# Side-chain recognition between a nanobody and a CdiI immunity protein

The target is a CdiI immunity protein domain-containing protein from Mycobacteriaceae.

Target sequence: MTRADDFDNTSWKLRQFFGAYFHEDWSLDANDTEEVVEQYLAENRVSPEQAAKLAARIDQIIATHPESELKRVLFDTWGSYYAATAPETYATWLAEIAARFRQVT

Starting nanobody, numbered sequentially along the chain: DVQLVESGGGLVQPGGSLRLSCAASESISDEYPSAWYRQGPGEQRELVAVIISESLIKYADSVKGRFTISRDNAKNMVYLLMSNLRPEDTAVYYCNRGSRQPWGQGTQVTVSS

Backbone model:
Amino acid sequence: MTRADDFDNTSWKLRQFFGAYFHEDWSLDANDTEEVVEQYLAENRVSPEQAAKLAARIDQIIATHPESELKRVLFDTWGSYYAATAPETYATWLAEIAARFRQVT
Amino acid sequence: DVQLVESGGGLVQPGGSLRLSCAASESISDEYPSAWYRQGPGEQRELVAVIISESLIKYADSVKGRFTISRDNAKNMVYLLMSNLRPEDTAVYYCNRGSRQPWGQGTQVTVSS
């Protein structure tokens, strides 16, 4: 499997994470981002290697978009209904998720 | 709970510089972002700068090119070097090292002629 194939597979998995776990009604079933992330990790038996790849892909989303566009990008491309409100930004929200993924052991 | 203590604020003239420091009471994982926020009088607290990783740093548009965030993980310190300060930079500055830590008391920066 090439690096390009790995990247595409990781992007597909990340889309499934955002779409399925930050769906339109996510806040009815979870109290906060941390609870959503823990549920995802447990239900999908995410390995440390896979979690690290997901975290790196999240970093690329942060690096390639200004904050002013992240809401639209997360909704349109990644399927996320999460709404960040000040002082939280989409960049810091994403960075916290990536940090948790990097701690999978 | 981790306690965060901001320091280094003060009164400075426009065009001046300050370096803010943020000390943590105990070690914090380097996997979490390190950030500075500020809140001016009657305003909402806003993000000023965040280190997401050593090669991924973001700044508010209003401070780009003037402020530099850095951290020293061995010392559990985060810094904000502020240059070419303007009156609109007047605010209480707060650090945050990820997760749901309570806000500290902050450090006042006042830029006045």

All structures and binding effects described here are computed predictions, not measurements.

## 1. Isoleucine 52 to arginine

The binder's Ile52, in CDR2, packs against target Ile62 and Ala95. With arginine here, the binder is predicted to bind far less avidly. No reliable pose emerges, probably because a long, charged side chain suits this nonpolar patch poorly.

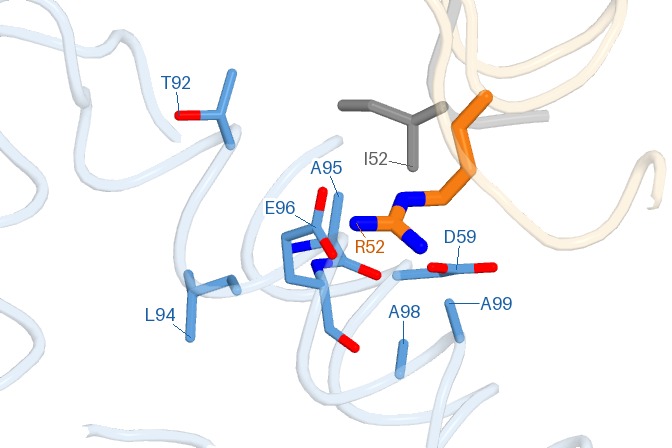
Isoleucine 52 to arginine is overlaid on the earlier pose near target Ala95 and Glu96, with the old side chain gray, the new orange and target residues blue. Here and below, any dashes link polar atoms that lie close in one sampled model; the discussion ignores those that don't recur across predictions.

## 2. Proline 33 to lysine

Pro33, in the binder's CDR1, rests on target Ala95 and Glu96. Predicted affinity falls sharply with lysine. The complex cannot be modelled confidently, suggesting that proline's compact ring matters more than a possible charge pair with Glu96.

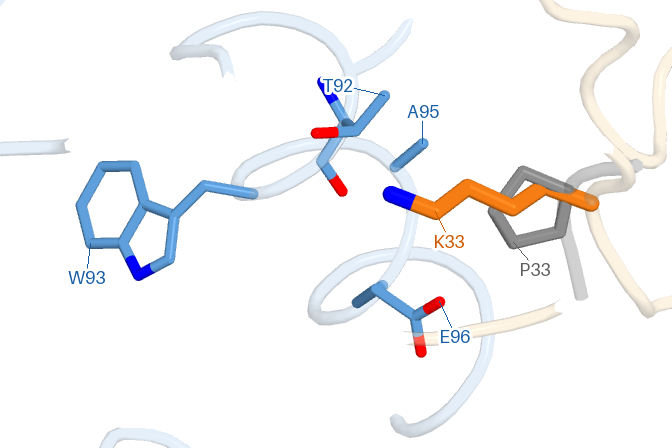
Proline 33 to lysine is overlaid on the earlier pose near target Ala95 and Glu96.

## 3. Glutamine 101 to glycine

The binder's Gln101, in CDR3, has no steady target contact. The glycine variant is predicted to bind more favorably than the starting design and is carried forward.

Glycine makes no contact either. Binder Ser99 gains packing on target Glu88, while CDR1 loses contacts with target Ala99, Arg102 and Gln103. These shifts do not clearly explain the gain, though glycine may let the loop settle differently.

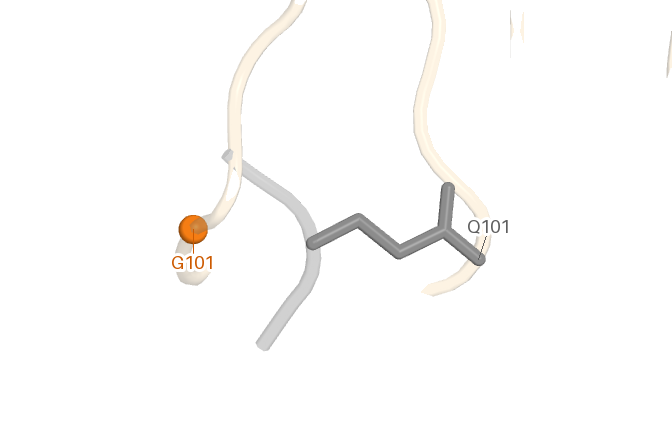
Glutamine 101 to glycine is shown with no target residue close enough to draw.

## 4. Glycine 98 to leucine

Gly98, in the binder's CDR3, only grazes target Glu96. Leucine boosts predicted affinity and joins Gly101 in the best design so far.

It packs against target Thr92, Ala95 and Glu96, and binder Tyr32 and Pro33 gain contact with target Ala99. Filling space on this helix apparently outweighs the loss of binder Ser99's hydrogen bonds to Glu96 and binder Arg100's salt bridge to target Asp32.

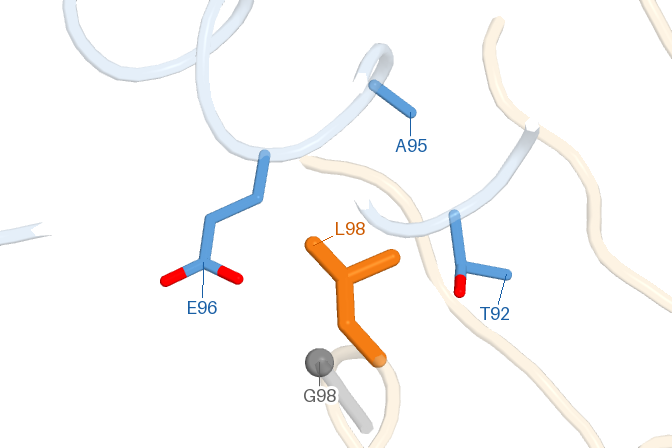
Glycine 98 to leucine is shown with target Thr92, Ala95 and Glu96.

## 5. Tyrosine 32 to glutamine, lysine 58 to methionine, leucine 98 to threonine

Binder Tyr32 lies on target Ala99, and Leu98 on Thr92, Ala95 and Glu96. Lys58, in CDR2, packs on target Ile62 and hydrogen-bonds to the backbone of Ile62 and His65. The predicted effect of replacing all three is strongly unfavorable.

Gln32 only brushes the target, Met58 trades the hydrogen bonds for packing on target Ala91, and Thr98 retains only Glu96. Any of these losses could be responsible.

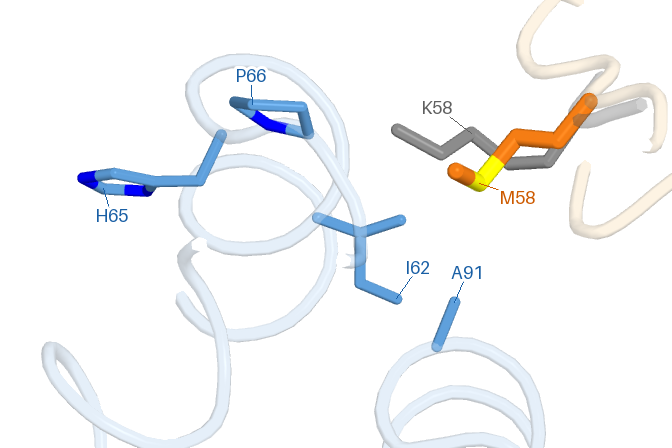
Lysine 58 to methionine is shown with target Ile62, His65 and Ala91.

## 6. Leucine 56 to tryptophan

The binder's Leu56, in CDR2, sits against target Asp59, Ile62 and Ala63. Modelled binding of the tryptophan variant is much weaker than that of the best design so far. It has no dependable pose, so this site probably demands a particular shape as well as hydrophobicity.

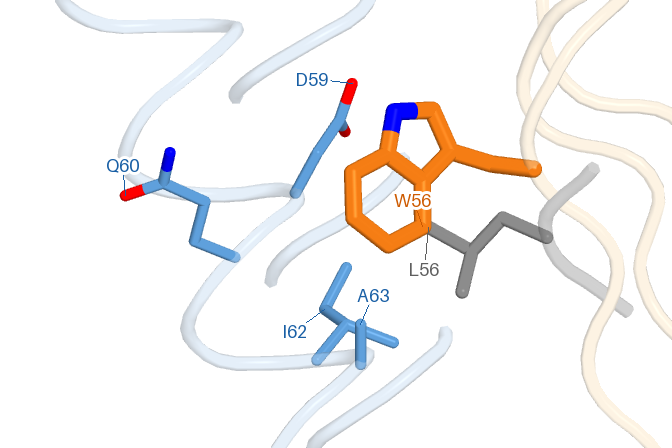
Leucine 56 to tryptophan is shown with target Asp59, Ile62 and Ala63.

## 7. Proline 33 to alanine

Binder Pro33 now touches target Ala95 and Ala99. With alanine, the binder is expected to bind far less avidly. No convincing complex forms. Since a small residue fares poorly too, proline may contribute through its ring's fit or its restraint of the loop.

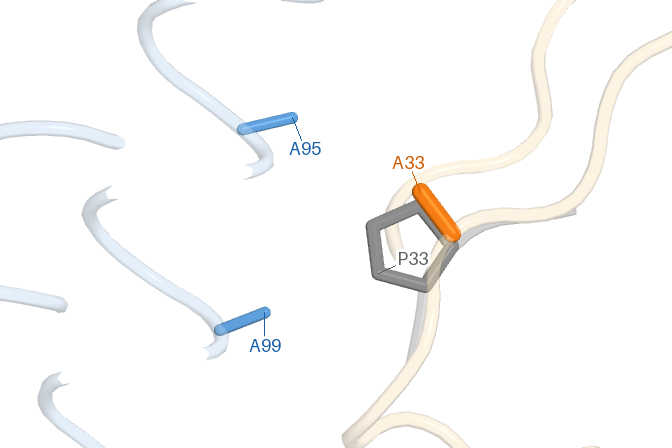
Proline 33 to alanine is shown with target Ala95 and Ala99.

## 8. Valine 50 to threonine

The binder's Val50, in CDR2, packs on target Thr92. Threonine leaves computed affinity far below that of the best design so far. The contact persists and so does not explain the drop, but replacing a methyl with a hydroxyl may bury an unpartnered polar group.

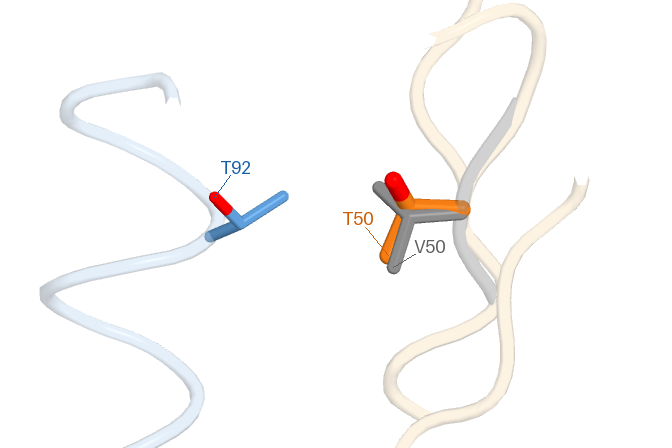
Valine 50 to threonine is shown with target Thr92.

## 9. Valine 50 to alanine, leucine 56 to asparagine, lysine 58 to arginine

Binder Val50 touches target Thr92, Leu56 covers Asp59, Ile62 and Ala63, and Lys58 bonds to the target backbone. In simulations, this variant is predicted to bind much less favorably. Its placement is uncertain. Reduced nonpolar surface is a plausible cause, although the substitutions cannot be judged separately.

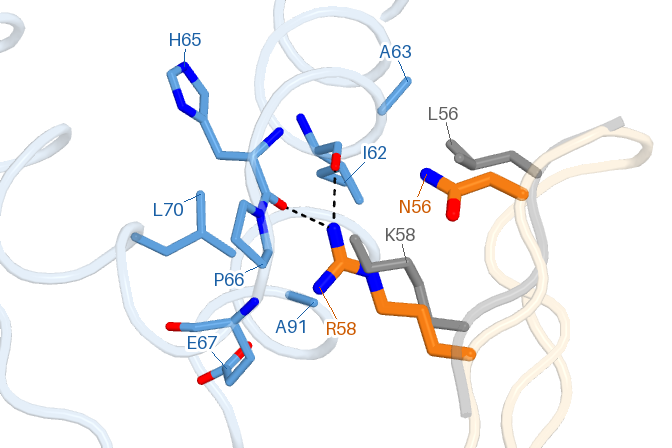
Lysine 58 to arginine and leucine 56 to asparagine are shown with target Ile62, Ala63 and His65.

## 10. Arginine 100 to tyrosine

In the best design so far, Arg100 of CDR3 forms a salt bridge with target Glu96. Tyrosine severely compromises predicted affinity. Its ring makes only glancing contact with target Glu88, and the missing positive charge probably matters on this acidic surface.

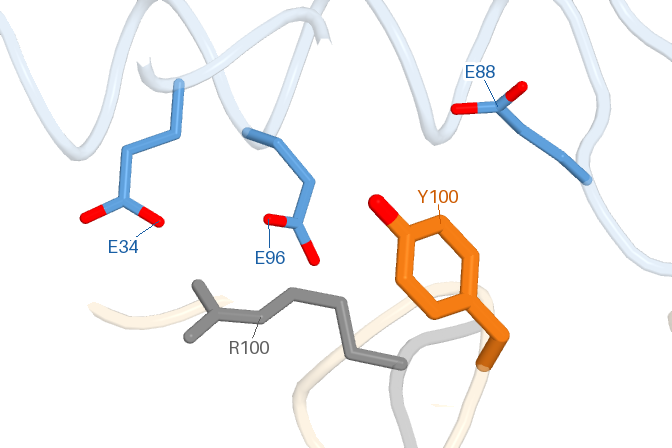
Arginine 100 to tyrosine is shown with target Glu34, Glu88 and Glu96.

## 11. Arginine 100 to valine

Valine replaces the same binder arginine, the partner of target Glu96. The computed effect on binding is strongly unfavorable. No trustworthy pose results, consistent with a short hydrocarbon offering nothing to the nearby carboxylates.

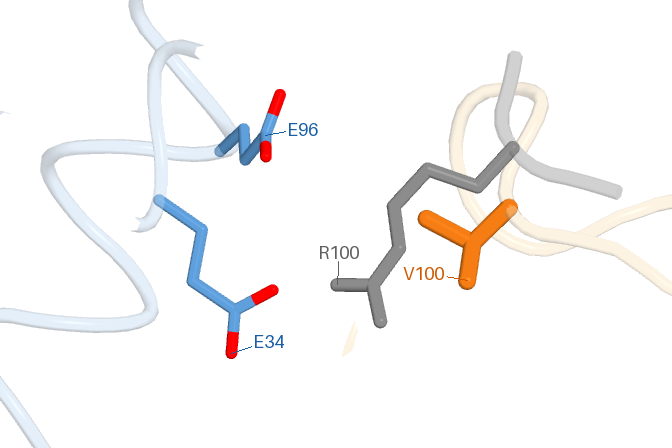
Arginine 100 to valine is shown with target Glu34 and Glu96.

## 12. Tyrosine 32 to methionine, valine 50 to histidine, lysine 58 to serine

Binder Tyr32, Val50 and Lys58 contact target Ala99, Thr92 and the Ile62 and His65 backbone, respectively. Predicted binding is far weaker than that of the best design so far. The pose is unresolved. Histidine may crowd Thr92 and serine may fall short of the backbone, but neither is tested alone.

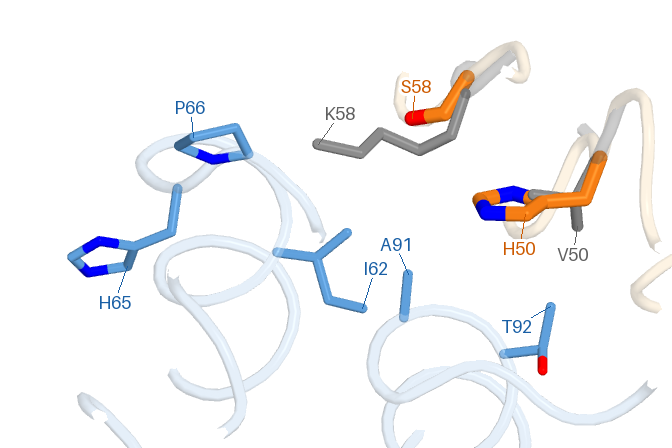
Lysine 58 to serine and valine 50 to histidine are overlaid on the earlier pose near target Ile62, His65 and Thr92.

## 13. Tyrosine 32 to leucine, valine 50 to tyrosine, lysine 58 to glutamate

The same three binder residues change, again at target Ala99, Thr92 and the Ile62 and His65 backbone. This variant is expected to bind far less avidly. It also lacks a reliable pose. Glutamate cannot donate hydrogen bonds to backbone carbonyls, though the other two substitutions could matter as much.

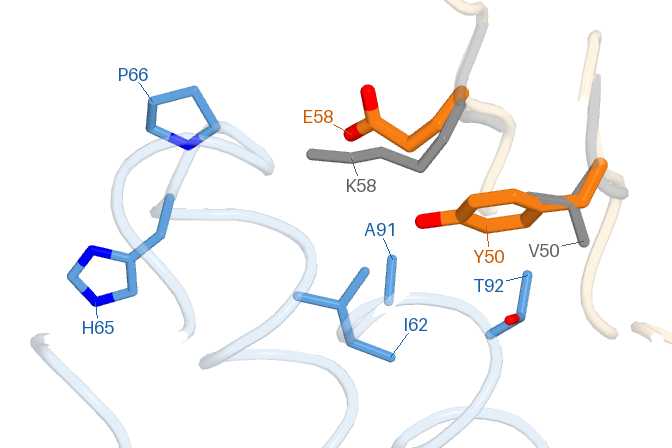
Lysine 58 to glutamate and valine 50 to tyrosine are overlaid on the earlier pose near target Ile62, His65 and Thr92.

## 14. Proline 33 to tyrosine

Tyrosine takes the place of binder Pro33 against target Ala95 and Ala99. Predicted affinity decreases steeply. The new ring packs on target Thr92, Ala95 and Glu96, while binder Tyr32 leaves target Ala99 and hydrogen-bonds to Gln103. These new contacts apparently cannot replace the seating that proline gives CDR1.

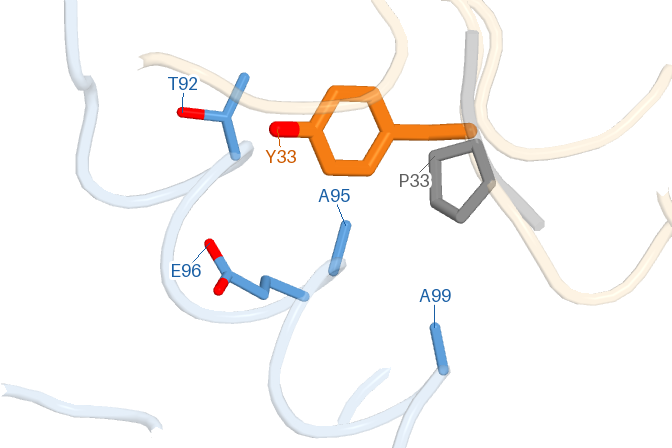
Proline 33 to tyrosine is shown with target Thr92, Ala95, Glu96 and Ala99.

## 15. Leucine 56 to threonine

Binder Leu56 spans target Asp59, Ile62 and Ala63. The threonine variant is computed to bind far less favorably than the best design so far. It finds no well-defined pose. With both larger and smaller replacements faring poorly, leucine's size and nonpolar character seem well matched to this helix.

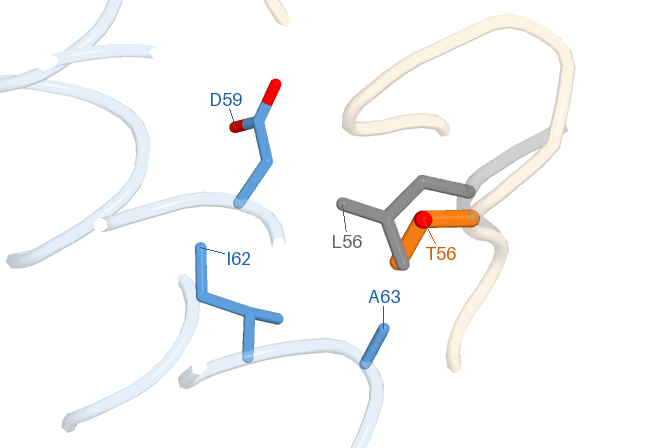
Leucine 56 to threonine is shown with target Asp59, Ile62 and Ala63.

## 16. Proline 33 to aspartate

Aspartate replaces binder Pro33 where it meets target Ala95 and Ala99. The substitution greatly compromises modelled affinity. No credible complex emerges. Beyond the loss of the ring, a carboxylate is probably ill suited to two alanines near target Glu96.

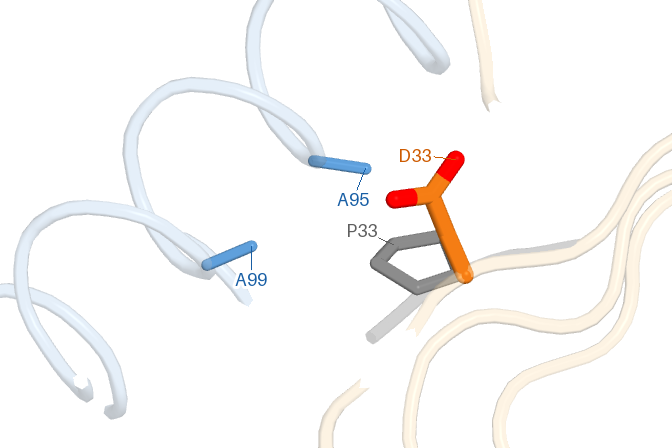
Proline 33 to aspartate is overlaid on the earlier pose near target Ala95 and Ala99.

## 17. Arginine 100 to asparagine

Binder Arg100, paired with target Glu96, becomes a neutral amide. The predicted effect is unfavorable, though less so than with tyrosine or valine. Asn100 makes no lasting target contact, suggesting that polarity alone cannot replace charge and reach.

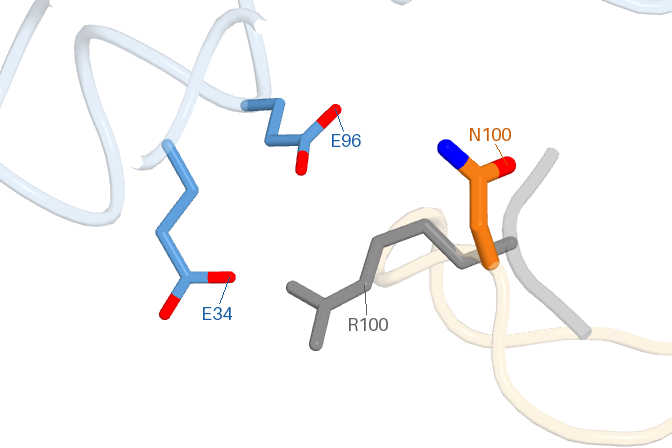
Arginine 100 to asparagine is shown with target Glu34 and Glu96.

## 18. Serine 34 to threonine, serine 53 to threonine, arginine 100 to lysine

Binder Ser34, in CDR1, and Ser53, in CDR2, have no steady target contacts, while Arg100 pairs with target Glu96. Predicted binding is stronger than that of the best design so far, and all three substitutions are carried forward.

Thr34 makes no steady contact, Thr53 skims target Asp59 and Arg102, and Lys100 forms a salt bridge with target Glu34. Retaining a positive charge fits the earlier results, but no single substitution can take the credit.

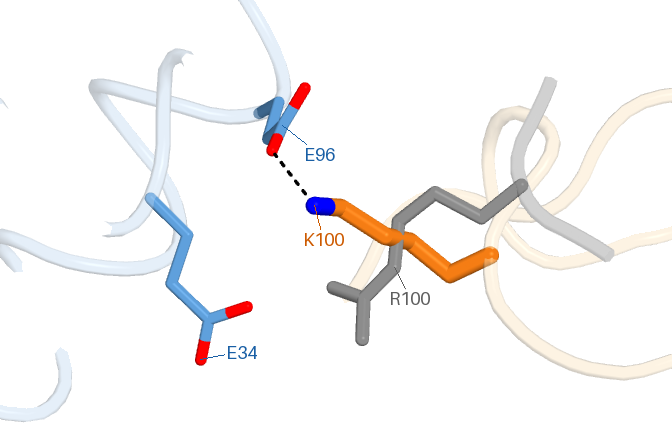
Arginine 100 to lysine is shown with target Glu34 and Glu96.

## 19. Glutamate 31 to glycine, leucine 56 to histidine, serine 99 to methionine

Binder Glu31 packs on target Arg102, and Leu56 on Asp59, Ile62 and Ala63, while Ser99 has no steady contact. With these substitutions, the binder is expected to bind far less avidly.

Gly31 loses its contact and His56 keeps only Asp59. Met99 gains packing on target Pro87 and Glu88, which apparently fails to compensate, though the individual effects are unknown.

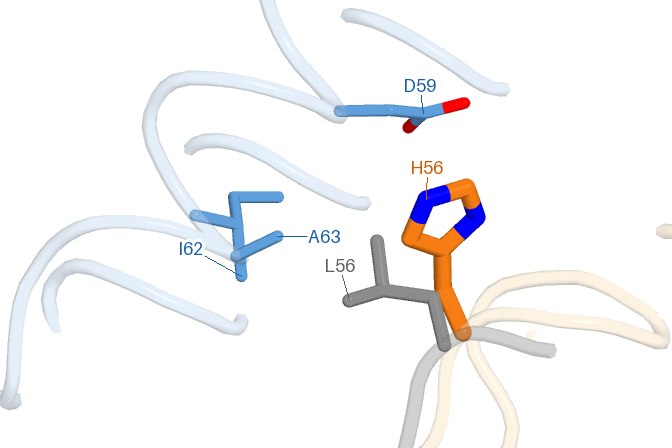
Leucine 56 to histidine is shown with target Asp59, Ile62 and Ala63.

## What the target wants from a binder

The best design overall is variant 18, carrying Thr34, Thr53, Leu98, Lys100 and Gly101. Its interface is modelled with confidence, and it is predicted to bind far better than the starting nanobody.

Final sequence: DVQLVESGGGLVQPGGSLRLSCAASESISDEYPTAWYRQGPGEQRELVAVIITESLIKYADSVKGRFTISRDNAKNMVYLLMSNLRPEDTAVYYCNRLSKGPWGQGTQVTVSS

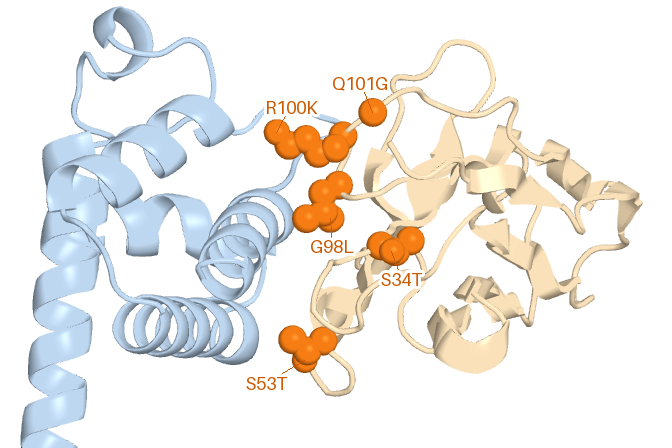
The final complex shows the target in pale blue and the binder in pale orange, with side chains that differ from the start as orange spheres.

The predictions favor closely fitting nonpolar side chains against the target's helices: binder Pro33 on Ala95 and Ala99, Val50 on Thr92, Ile52 on Ile62 and Ala95, Leu56 on Asp59, Ile62 and Ala63, and Leu98 on Thr92, Ala95 and Glu96. Binder framework residues Tyr37, Arg45 and Leu47, never varied, extend the interface across target Pro87, Thr89 and Thr92.

They also favor a long, positive side chain at binder position 100, within reach of target Glu34 or Glu96, and glycine at 101. Binder Lys58, which bonds to the target backbone, and Tyr32, on target Ala99, appear worth keeping, although both were changed only in combinations.

The predictions argue against replacing binder Pro33, introducing polarity at 50 or charge at 52, making residue 56 bulkier or more polar, and neutralizing position 100.